# Fitting a minibinder to an MmcQ/YjbR family protein

The binder covers a surface of exposed aromatic rings and lysines, mostly on loops and strands, of an MmcQ/YjbR family DNA-binding protein from Actinomycetota. This 92-residue minibinder meets it mainly through its first and third helices.

Target sequence: MTDTRAPPRPNDENDVVLGTAIETRIRQLALSFPETYEDHPWGDFPVFKVGANKVFAWLTVEPKAVQLTLKLTAEEREVAHLLPYVSVARYVGRYGWITATVTDEETLTAALEWLRESYWLKAPASVREAAWV

Starting binder: SKLLKKLFKLMKRLRKLQKKLKKAIENGDSSDSESGGGVSYKDYKDIKKIYKKYEKEAKKVKGDDKESLEEMLSMIKDTLKDFKKLLDKYLQ

In silico complex, binder last:
């Protein structure tokens, strides 16, 4: 074995990160939590709910990005707002919602962690205890 | 809750009207045969009346649903403001 370099790369620079691919990753996690479901009550964008119509996230898809809206604790959103891809959510920002512009693996990793927190905040206590994810 | 479901339905109705109005605005220069006259201040007033009714009901709610109701009401209120601005621009 004279060549130990691994020629395969898990990713290459020619891959375009499509908004639909990001959406698929986010949907997969959102629906993995107990008692969650996807709805389209206001048009053609997904709204993720837990239990009886409790919304914990929604998203809109752009060609190379997803605008993901979700809720954080006051402490967490203060830190999140230090990041250039986080903004105050339209309409509901005063209730602790933020919007993250998700464009790549780094921003997606952060967004998925926040998605878990948003689910935790919105899920009823009994569901949260069953939903240790 | 039943009130949360009513708010989702009201928001759906409002967004349909908003989309219809935006389409009429985009097509307003092309023909009088466009469906621009299908959206009016009456639609705005009807939704606002229902919103006010649900806002009053939501203020009496306690427990797990209260915050979600307030969030939905905030979304509807601000979407209504946007809808009225479009009506003012389009219908003058």
């Amino acid at each position: 074995m004279t060549d130990t370099r691994a020629p395969p790369r898990p990713n290459d620079e020619n891959d375009v990160v499509l908004g639909t691919a990001i959406e698929t990753r986010i949907r997969q996690l959102a629906l993995s939590f107990p008692e969650t479901y996807e709805d389209h009550p206001w048009g053609d964008f997904p709204v993720f709910k837990v239990g009886a119509n409790k919304v914990f996230a929604w998203l809109t898809v752009e060609p190379k990005a997803v605008q993901l809206t979700l809720k954080l604790t006051a402490e967490e959103r203060e830190v999140a707002h230090l990041l250039p891809y986080v903004s105050v959510a339209r309409y509901v920002g005063r209730y602790g919602w933020i919007t993250a512009t998700v464009t790549d693996e780094e921003t997606l990793t952060a967004a998925l962690e926040w998605l878990r927190e948003s689910y935790w905040l919105k899920a009823p206590a009994s569901v949260r205890e069953a939903a240790w994810v | 809750s039943k009130l949360l479901k009513k708010l989702f339905k009201l928001m759906k109705r409002l967004r349909k009207l908003q989309k219809k109005l935006k389409k009429a605005i985009e097509n307003g220069d092309s023909s009088d045969s466009e469906s621009g006259g299908g959206v009016s201040y009456k639609d705005y007033k009807d939704i606002k009346k229902i919103y006010k009714k649900y806002e009053k009901e939501a203020k009496k709610v306690k427990g797990d649903d209260k915050e979600s109701l307030e969030e939905m009401l905030s979304m509807i209120k601000d979407t209504l403001k946007d809808f009225k601005k479009l009506l003012d621009k389009y219908l003058q």

All structures and effects described here are computed predictions, not measurements. Each variant mutates the parent, meaning the best binder so far, and replaces it only if it fares better.

## Helix 3 and the preceding loop

Problem: Binder Ser68 touches target Lys54 and hydrogen-bonds to Lys122, while binder Asp78 rests against target Tyr91. What happens with aspartate in place of Ser68 and tyrosine in place of Asp78?

Solution: The pair is computed to be favorable and is carried forward. Asp68 forms salt bridges with both lysines, and Tyr78 still meets Tyr91. Charge pairing plausibly helps, but this variant cannot separate the two mutations.

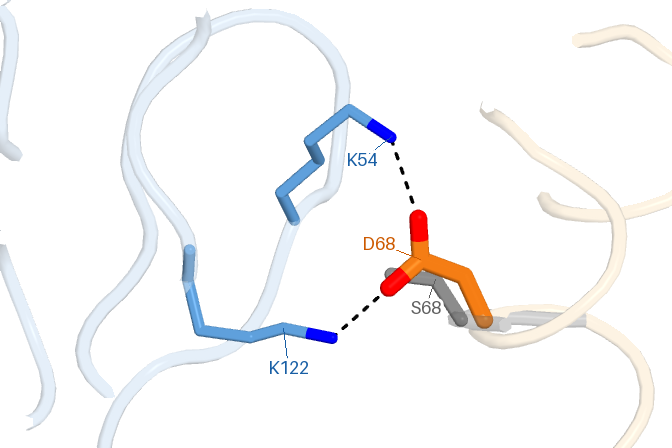
Aspartate (new, orange) in place of Ser68 (old, gray), with target Lys54 and Lys122 (blue). Only one of the repeated predictions is pictured each time, with dashes for its possible hydrogen bonds; the text follows the consensus of the predictions, so the two can differ.

Problem: In the binder's loop, Asp64 only grazes target Lys54. What does leucine in place of Asp64 do?

Solution: Predicted affinity is essentially unchanged. Leucine makes equally little contact, which may explain why.

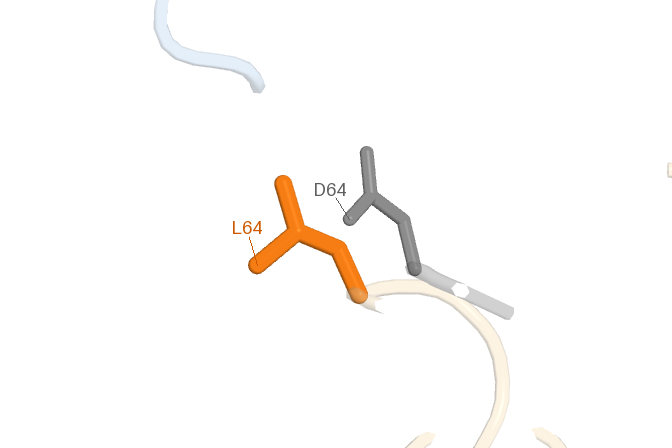
Leucine in place of Asp64, with no target residue near enough to show.

## Helix 1 beside the target's tryptophan loop

Problem: Binder Lys12 lies against target Pro41. How does histidine in place of Lys12 fare?

Solution: The mutation is computed to be neutral. Histidine only brushes Pro41, suggesting that the original contact contributes little.

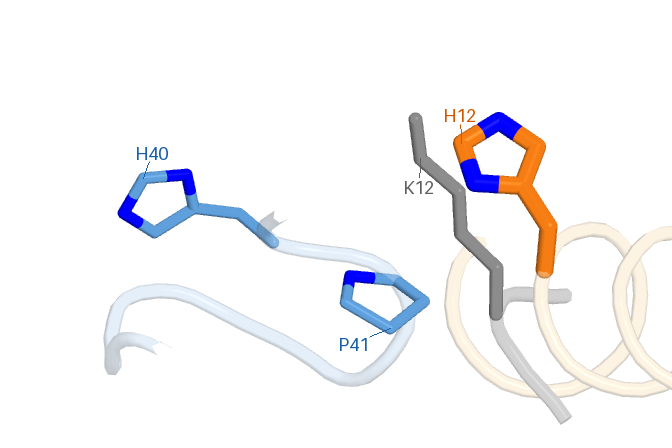
Histidine in place of Lys12, with target His40 and Pro41.

Problem: Binder Arg15 leans on target Trp42. What follows from phenylalanine in place of Arg15?

Solution: Neither gain nor loss is predicted. Phenylalanine also meets Trp42, so either large side chain may cover the ring adequately.

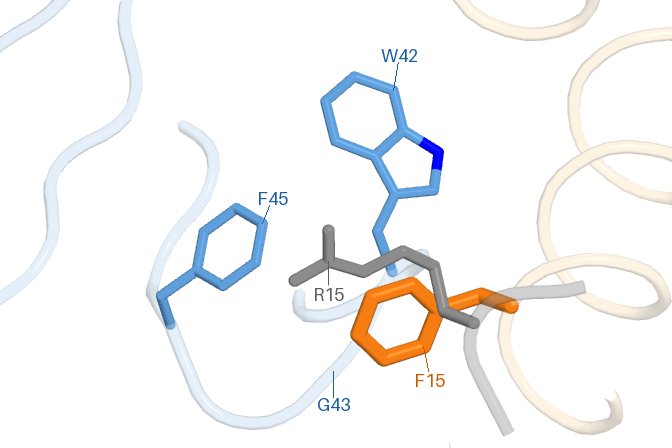
Phenylalanine in place of Arg15, with target Trp42 and Phe45.

## Helix 3 and the target's basic residues

Problem: Binder Asp68 pairs with target Lys54 and Lys122. What is the effect of glutamine in place of Asp68?

Solution: It is expected to reduce affinity. Glutamine touches Lys54 and hydrogen-bonds to Lys122 and the backbone of target Asn53, but these neutral contacts apparently cannot replace the salt bridges.

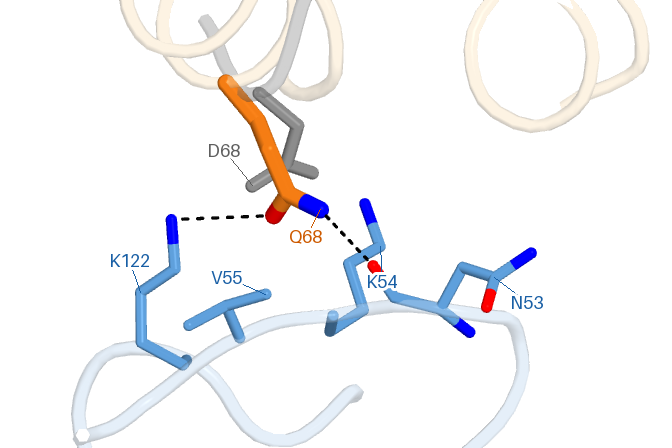
Glutamine in place of Asp68, with target Asn53, Lys54 and Lys122.

Problem: Binder Glu71 forms salt bridges with target Lys71 and Lys122, nestles against Tyr95 and Trp97, and hydrogen-bonds to the latter. What about glycine in place of Glu71?

Solution: The result is a large predicted loss. Only faint contacts with target Val92 and Tyr95 remain. Losing the polar network is the likely cause, and glycine may also weaken the helix.

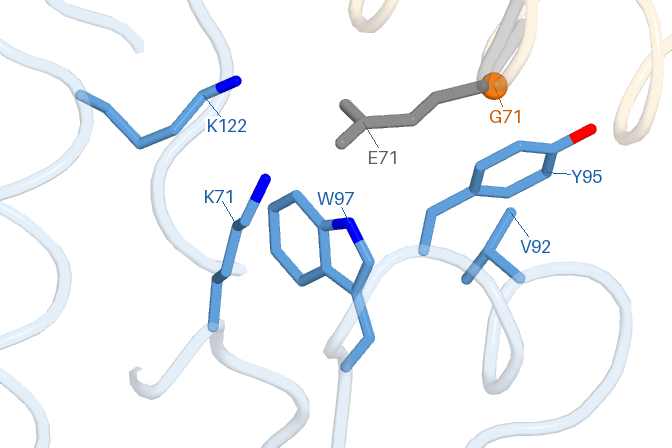
Glycine in place of Glu71, with target Lys71, Tyr95, Trp97 and Lys122.

Problem: Binder Glu67 also pairs with target Lys71. How does arginine in place of Glu67 compare?

Solution: Expected affinity stays about level. Arginine sits near the like-charged Lys71 but reaches target Tyr95. The new contact may offset repulsion, or the salt bridge may matter little.

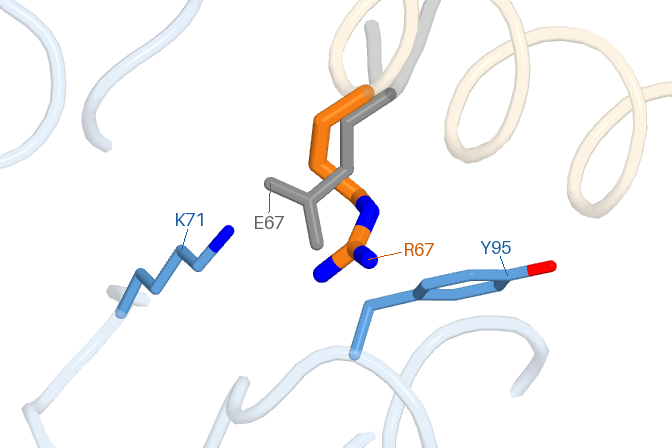
Arginine in place of Glu67, with target Lys71 and Tyr95.

Problem: Binder Asp82 makes a salt bridge with target Arg90 and a hydrogen bond with Tyr91. What does proline in place of Asp82 do?

Solution: Computed stability hardly changes. Proline has no lasting target contact; elsewhere, binder Glu67 gains target Tyr95 and binder Met75 loses target Trp58. The Asp82 contacts appear dispensable.

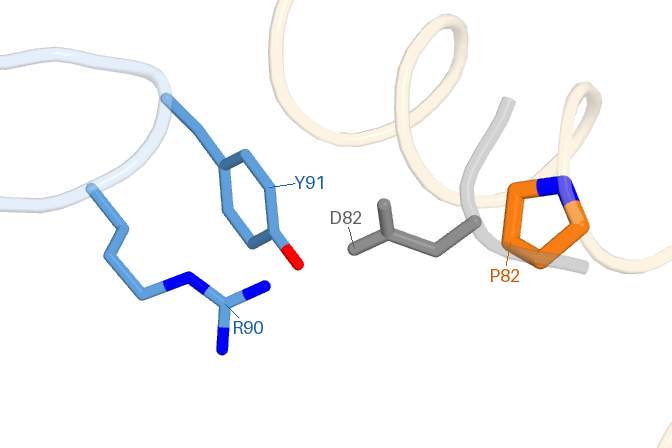
Proline in place of Asp82, with target Arg90 and Tyr91.

## Around target Trp42

Problem: On binder helix 1, Phe8 contacts target Pro41, Trp42, Lys49, Asn53 and Val55. What comes of isoleucine in place of Phe8?

Solution: The variant is predicted to match the parent. Isoleucine retains Pro41, Trp42 and Asn53 and adds a backbone hydrogen bond with Trp42, so the aromatic ring seems unnecessary.

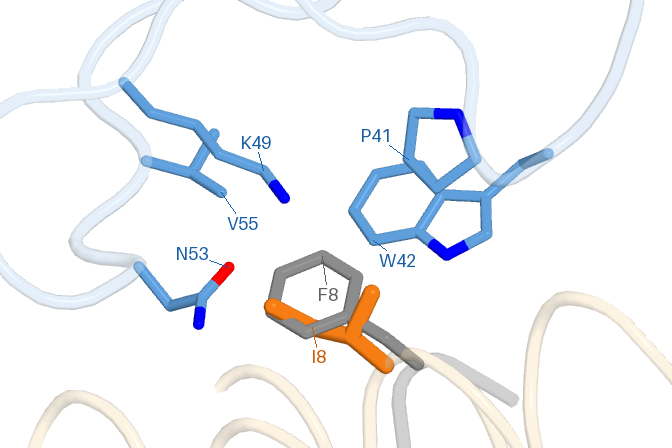
Isoleucine in place of Phe8, with target Pro41, Trp42 and Asn53.

Problem: The parent still has Phe8 against that same patch. What about aspartate in place of Phe8?

Solution: This is predicted to stabilize the complex, and the variant becomes the parent. Asp8 forms a salt bridge with target Lys49, hydrogen-bonds to Trp42 and Asn53, and touches Pro41. These interactions presumably outweigh repulsion from nearby target Asp39.

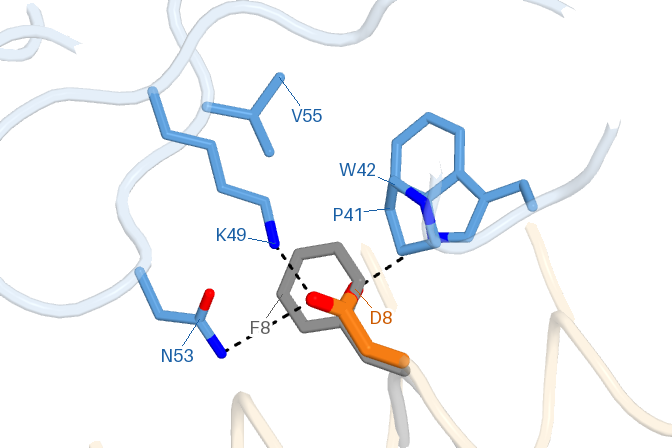
Aspartate in place of Phe8, with target Trp42, Lys49 and Asn53.

Problem: From binder helix 3, Met72 presses against target Trp42. How does phenylalanine in place of Met72 fare?

Solution: It is computed to be strongly unfavorable. Phenylalanine still meets Trp42, but binder Asp8 loses its hydrogen bonds and binder Lys19 loses a salt bridge with target Asp44. The rigid ring may fit poorly where methionine can flex, disturbing helix 1.

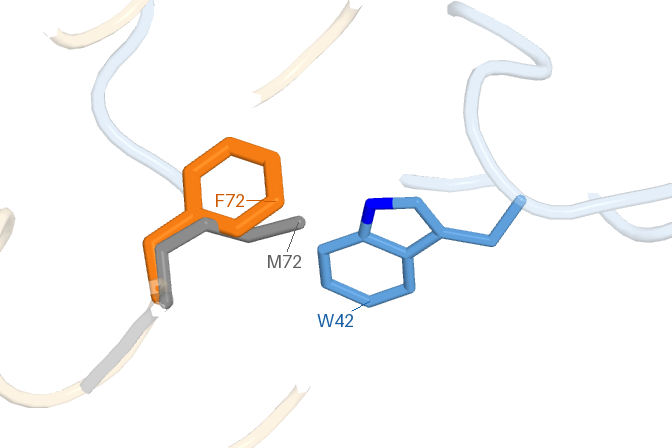
Phenylalanine in place of Met72, with target Trp42.

Problem: Binder Arg15 now touches target Trp42 and Phe45 and hydrogen-bonds to the Trp42 backbone. What happens with serine in place of Arg15?

Solution: A predicted loss follows. Serine keeps the Trp42 interactions but misses Phe45, and binder Asp8 loses its hydrogen bonds and its contact with target Pro41. Since an earlier parent tolerates phenylalanine, bulk probably matters more than charge.

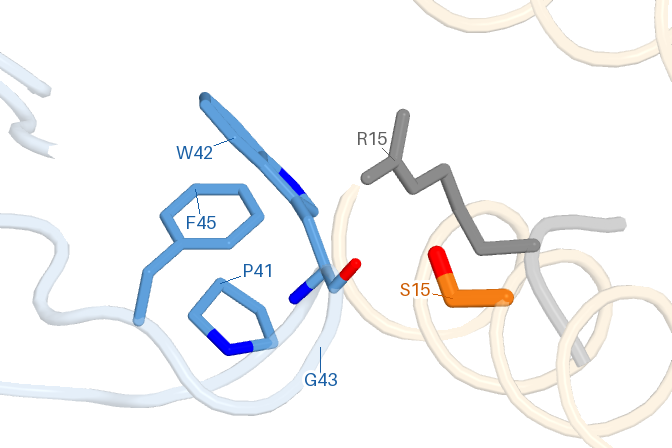
Serine in place of Arg15, with target Trp42 and Phe45.

## Helix 3 along the target's tyrosines and lysines

Problem: Binder Tyr78 rests on target Tyr91. What does phenylalanine in place of Tyr78 change?

Solution: Predicted affinity holds steady, and tyrosine stays. The ring contact persists, so the hydroxyl seems unimportant.

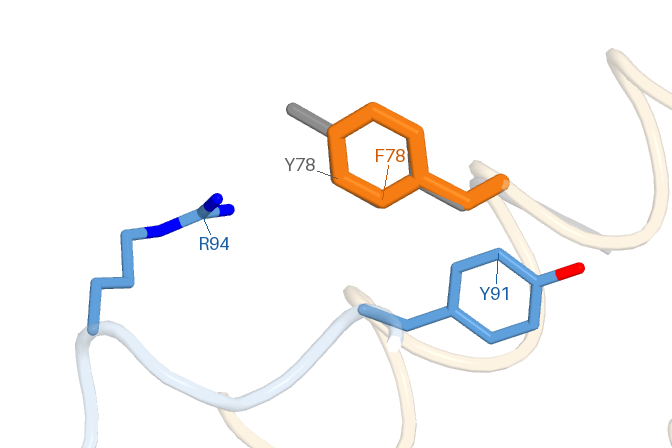
Phenylalanine in place of Tyr78, with target Tyr91 and Arg94.

Problem: Binder Ser74 hydrogen-bonds to the backbone of target Tyr91. What follows from aspartate in place of Ser74?

Solution: The computed effect is neutral. Aspartate forms a salt bridge with target Arg94 and both touches and hydrogen-bonds to Tyr95, perhaps an even trade for the original bond.

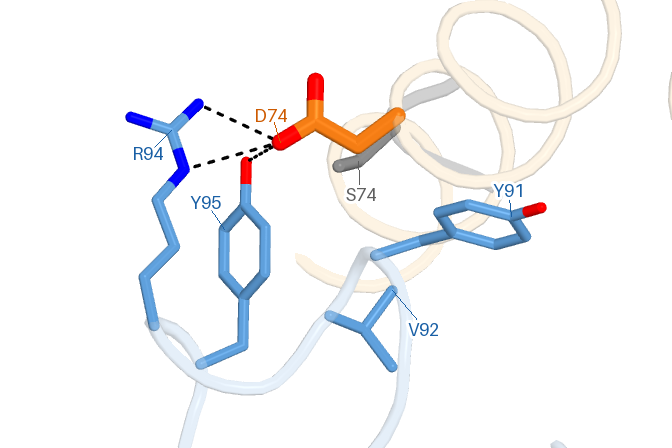
Aspartate in place of Ser74, with target Tyr91, Arg94 and Tyr95.

Problem: Binder Glu71 engages target Lys71, Lys122, Tyr95 and Trp97. How does leucine in place of Glu71 compare?

Solution: It is predicted to destabilize the complex severely. Leucine finds hydrophobic partners in target Trp42, Val55, Trp58, Val92 and Trp97, but the salt bridges vanish, the binder shifts and helix 1 loses contacts. Taken with glycine, this suggests a need for glutamate's polar interactions.

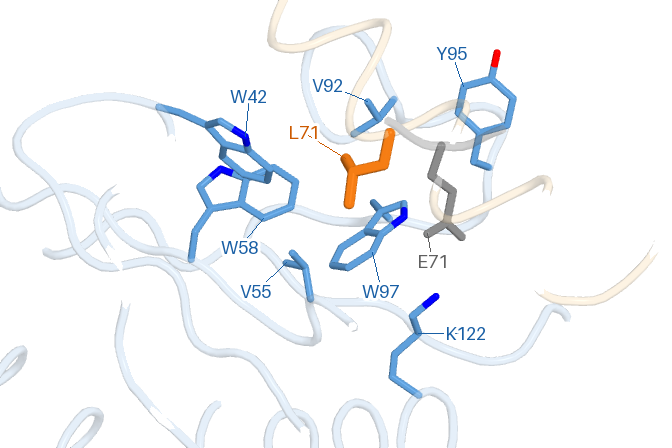
Leucine in place of Glu71, with target Trp42, Trp58, Val92 and Trp97.

Problem: Binder Glu67 pairs with target Lys71, and binder Asp68 with target Lys54 and Lys122. What results from tyrosine in place of Glu67 and histidine in place of Asp68?

Solution: Together they are expected to reduce affinity. Tyr67 finds no consistent partner, and binder Asp64 loses a backbone hydrogen bond with Lys54. His68 touches Lys54 and hydrogen-bonds to Lys122 without salt bridges. Lost charge at position 68 would agree with the glutamine result, though neither mutation is tested alone.

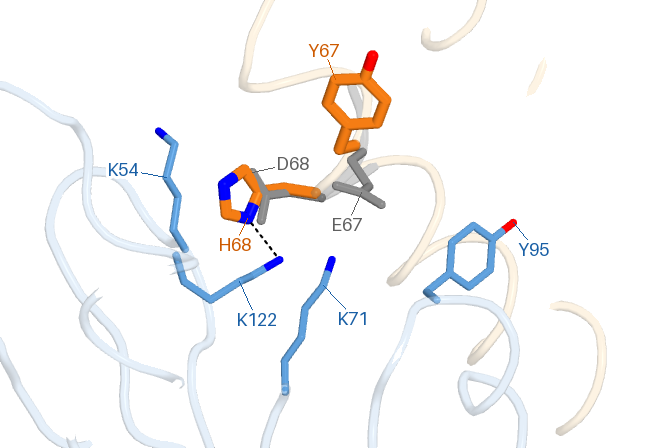
Tyrosine in place of Glu67 and histidine in place of Asp68, with target Lys54, Lys71, Tyr95 and Lys122.

## Helix 1 opposite target Pro41

Problem: Binder Lys12 still lies against target Pro41. What does glycine in place of Lys12 do?

Solution: It gives a predicted gain and is kept. Glycine only skims target Pro41 and Trp42, and binder Asp8 loses its hydrogen bond to target Asn53. These contacts do not explain the gain.

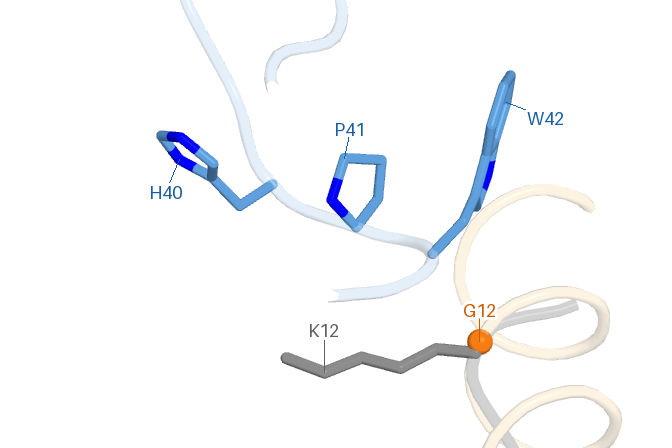
Glycine in place of Lys12, with target His40, Pro41 and Trp42.

## The whole interface

The best design carries Asp8, Gly12, Asp68 and Tyr78. It shows a large predicted gain over the start, and its interface is modelled with confidence.

Final binder: SKLLKKLDKLMGRLRKLQKKLKKAIENGDSSDSESGGGVSYKDYKDIKKIYKKYEKEAKKVKGDDKEDLEEMLSMIKYTLKDFKKLLDKYLQ

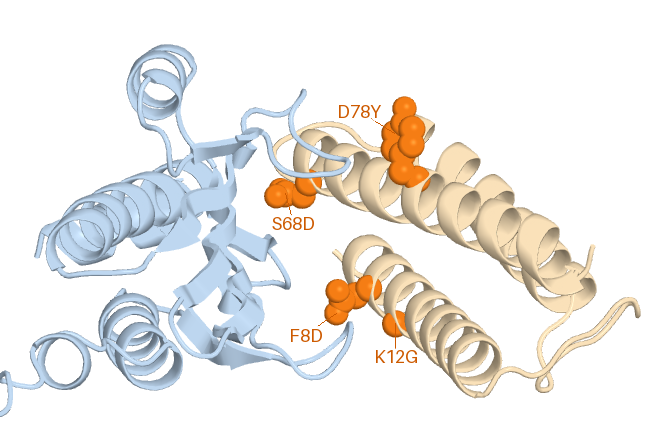
The final complex, with the target pale blue, the binder pale orange and the mutated side chains as orange spheres.

The predictions favor acidic binder residues facing the target's lysines: Glu71 above all, between target Lys71 and Lys122, along with Asp68 at target Lys54 and Lys122 and Asp8 at target Lys49. Around target Trp42, they favor flexible methionine at binder position 72, a large side chain at 15 and, for unclear reasons, glycine at 12. Binder position 78 accepts tyrosine or phenylalanine, while 64, 67, 74 and 82 tolerate the single mutations tried.

They argue against removing the binder's negative charge at 68 or 71, even in exchange for hydrophobic contacts, placing a bulky ring at 72, or shrinking residue 15.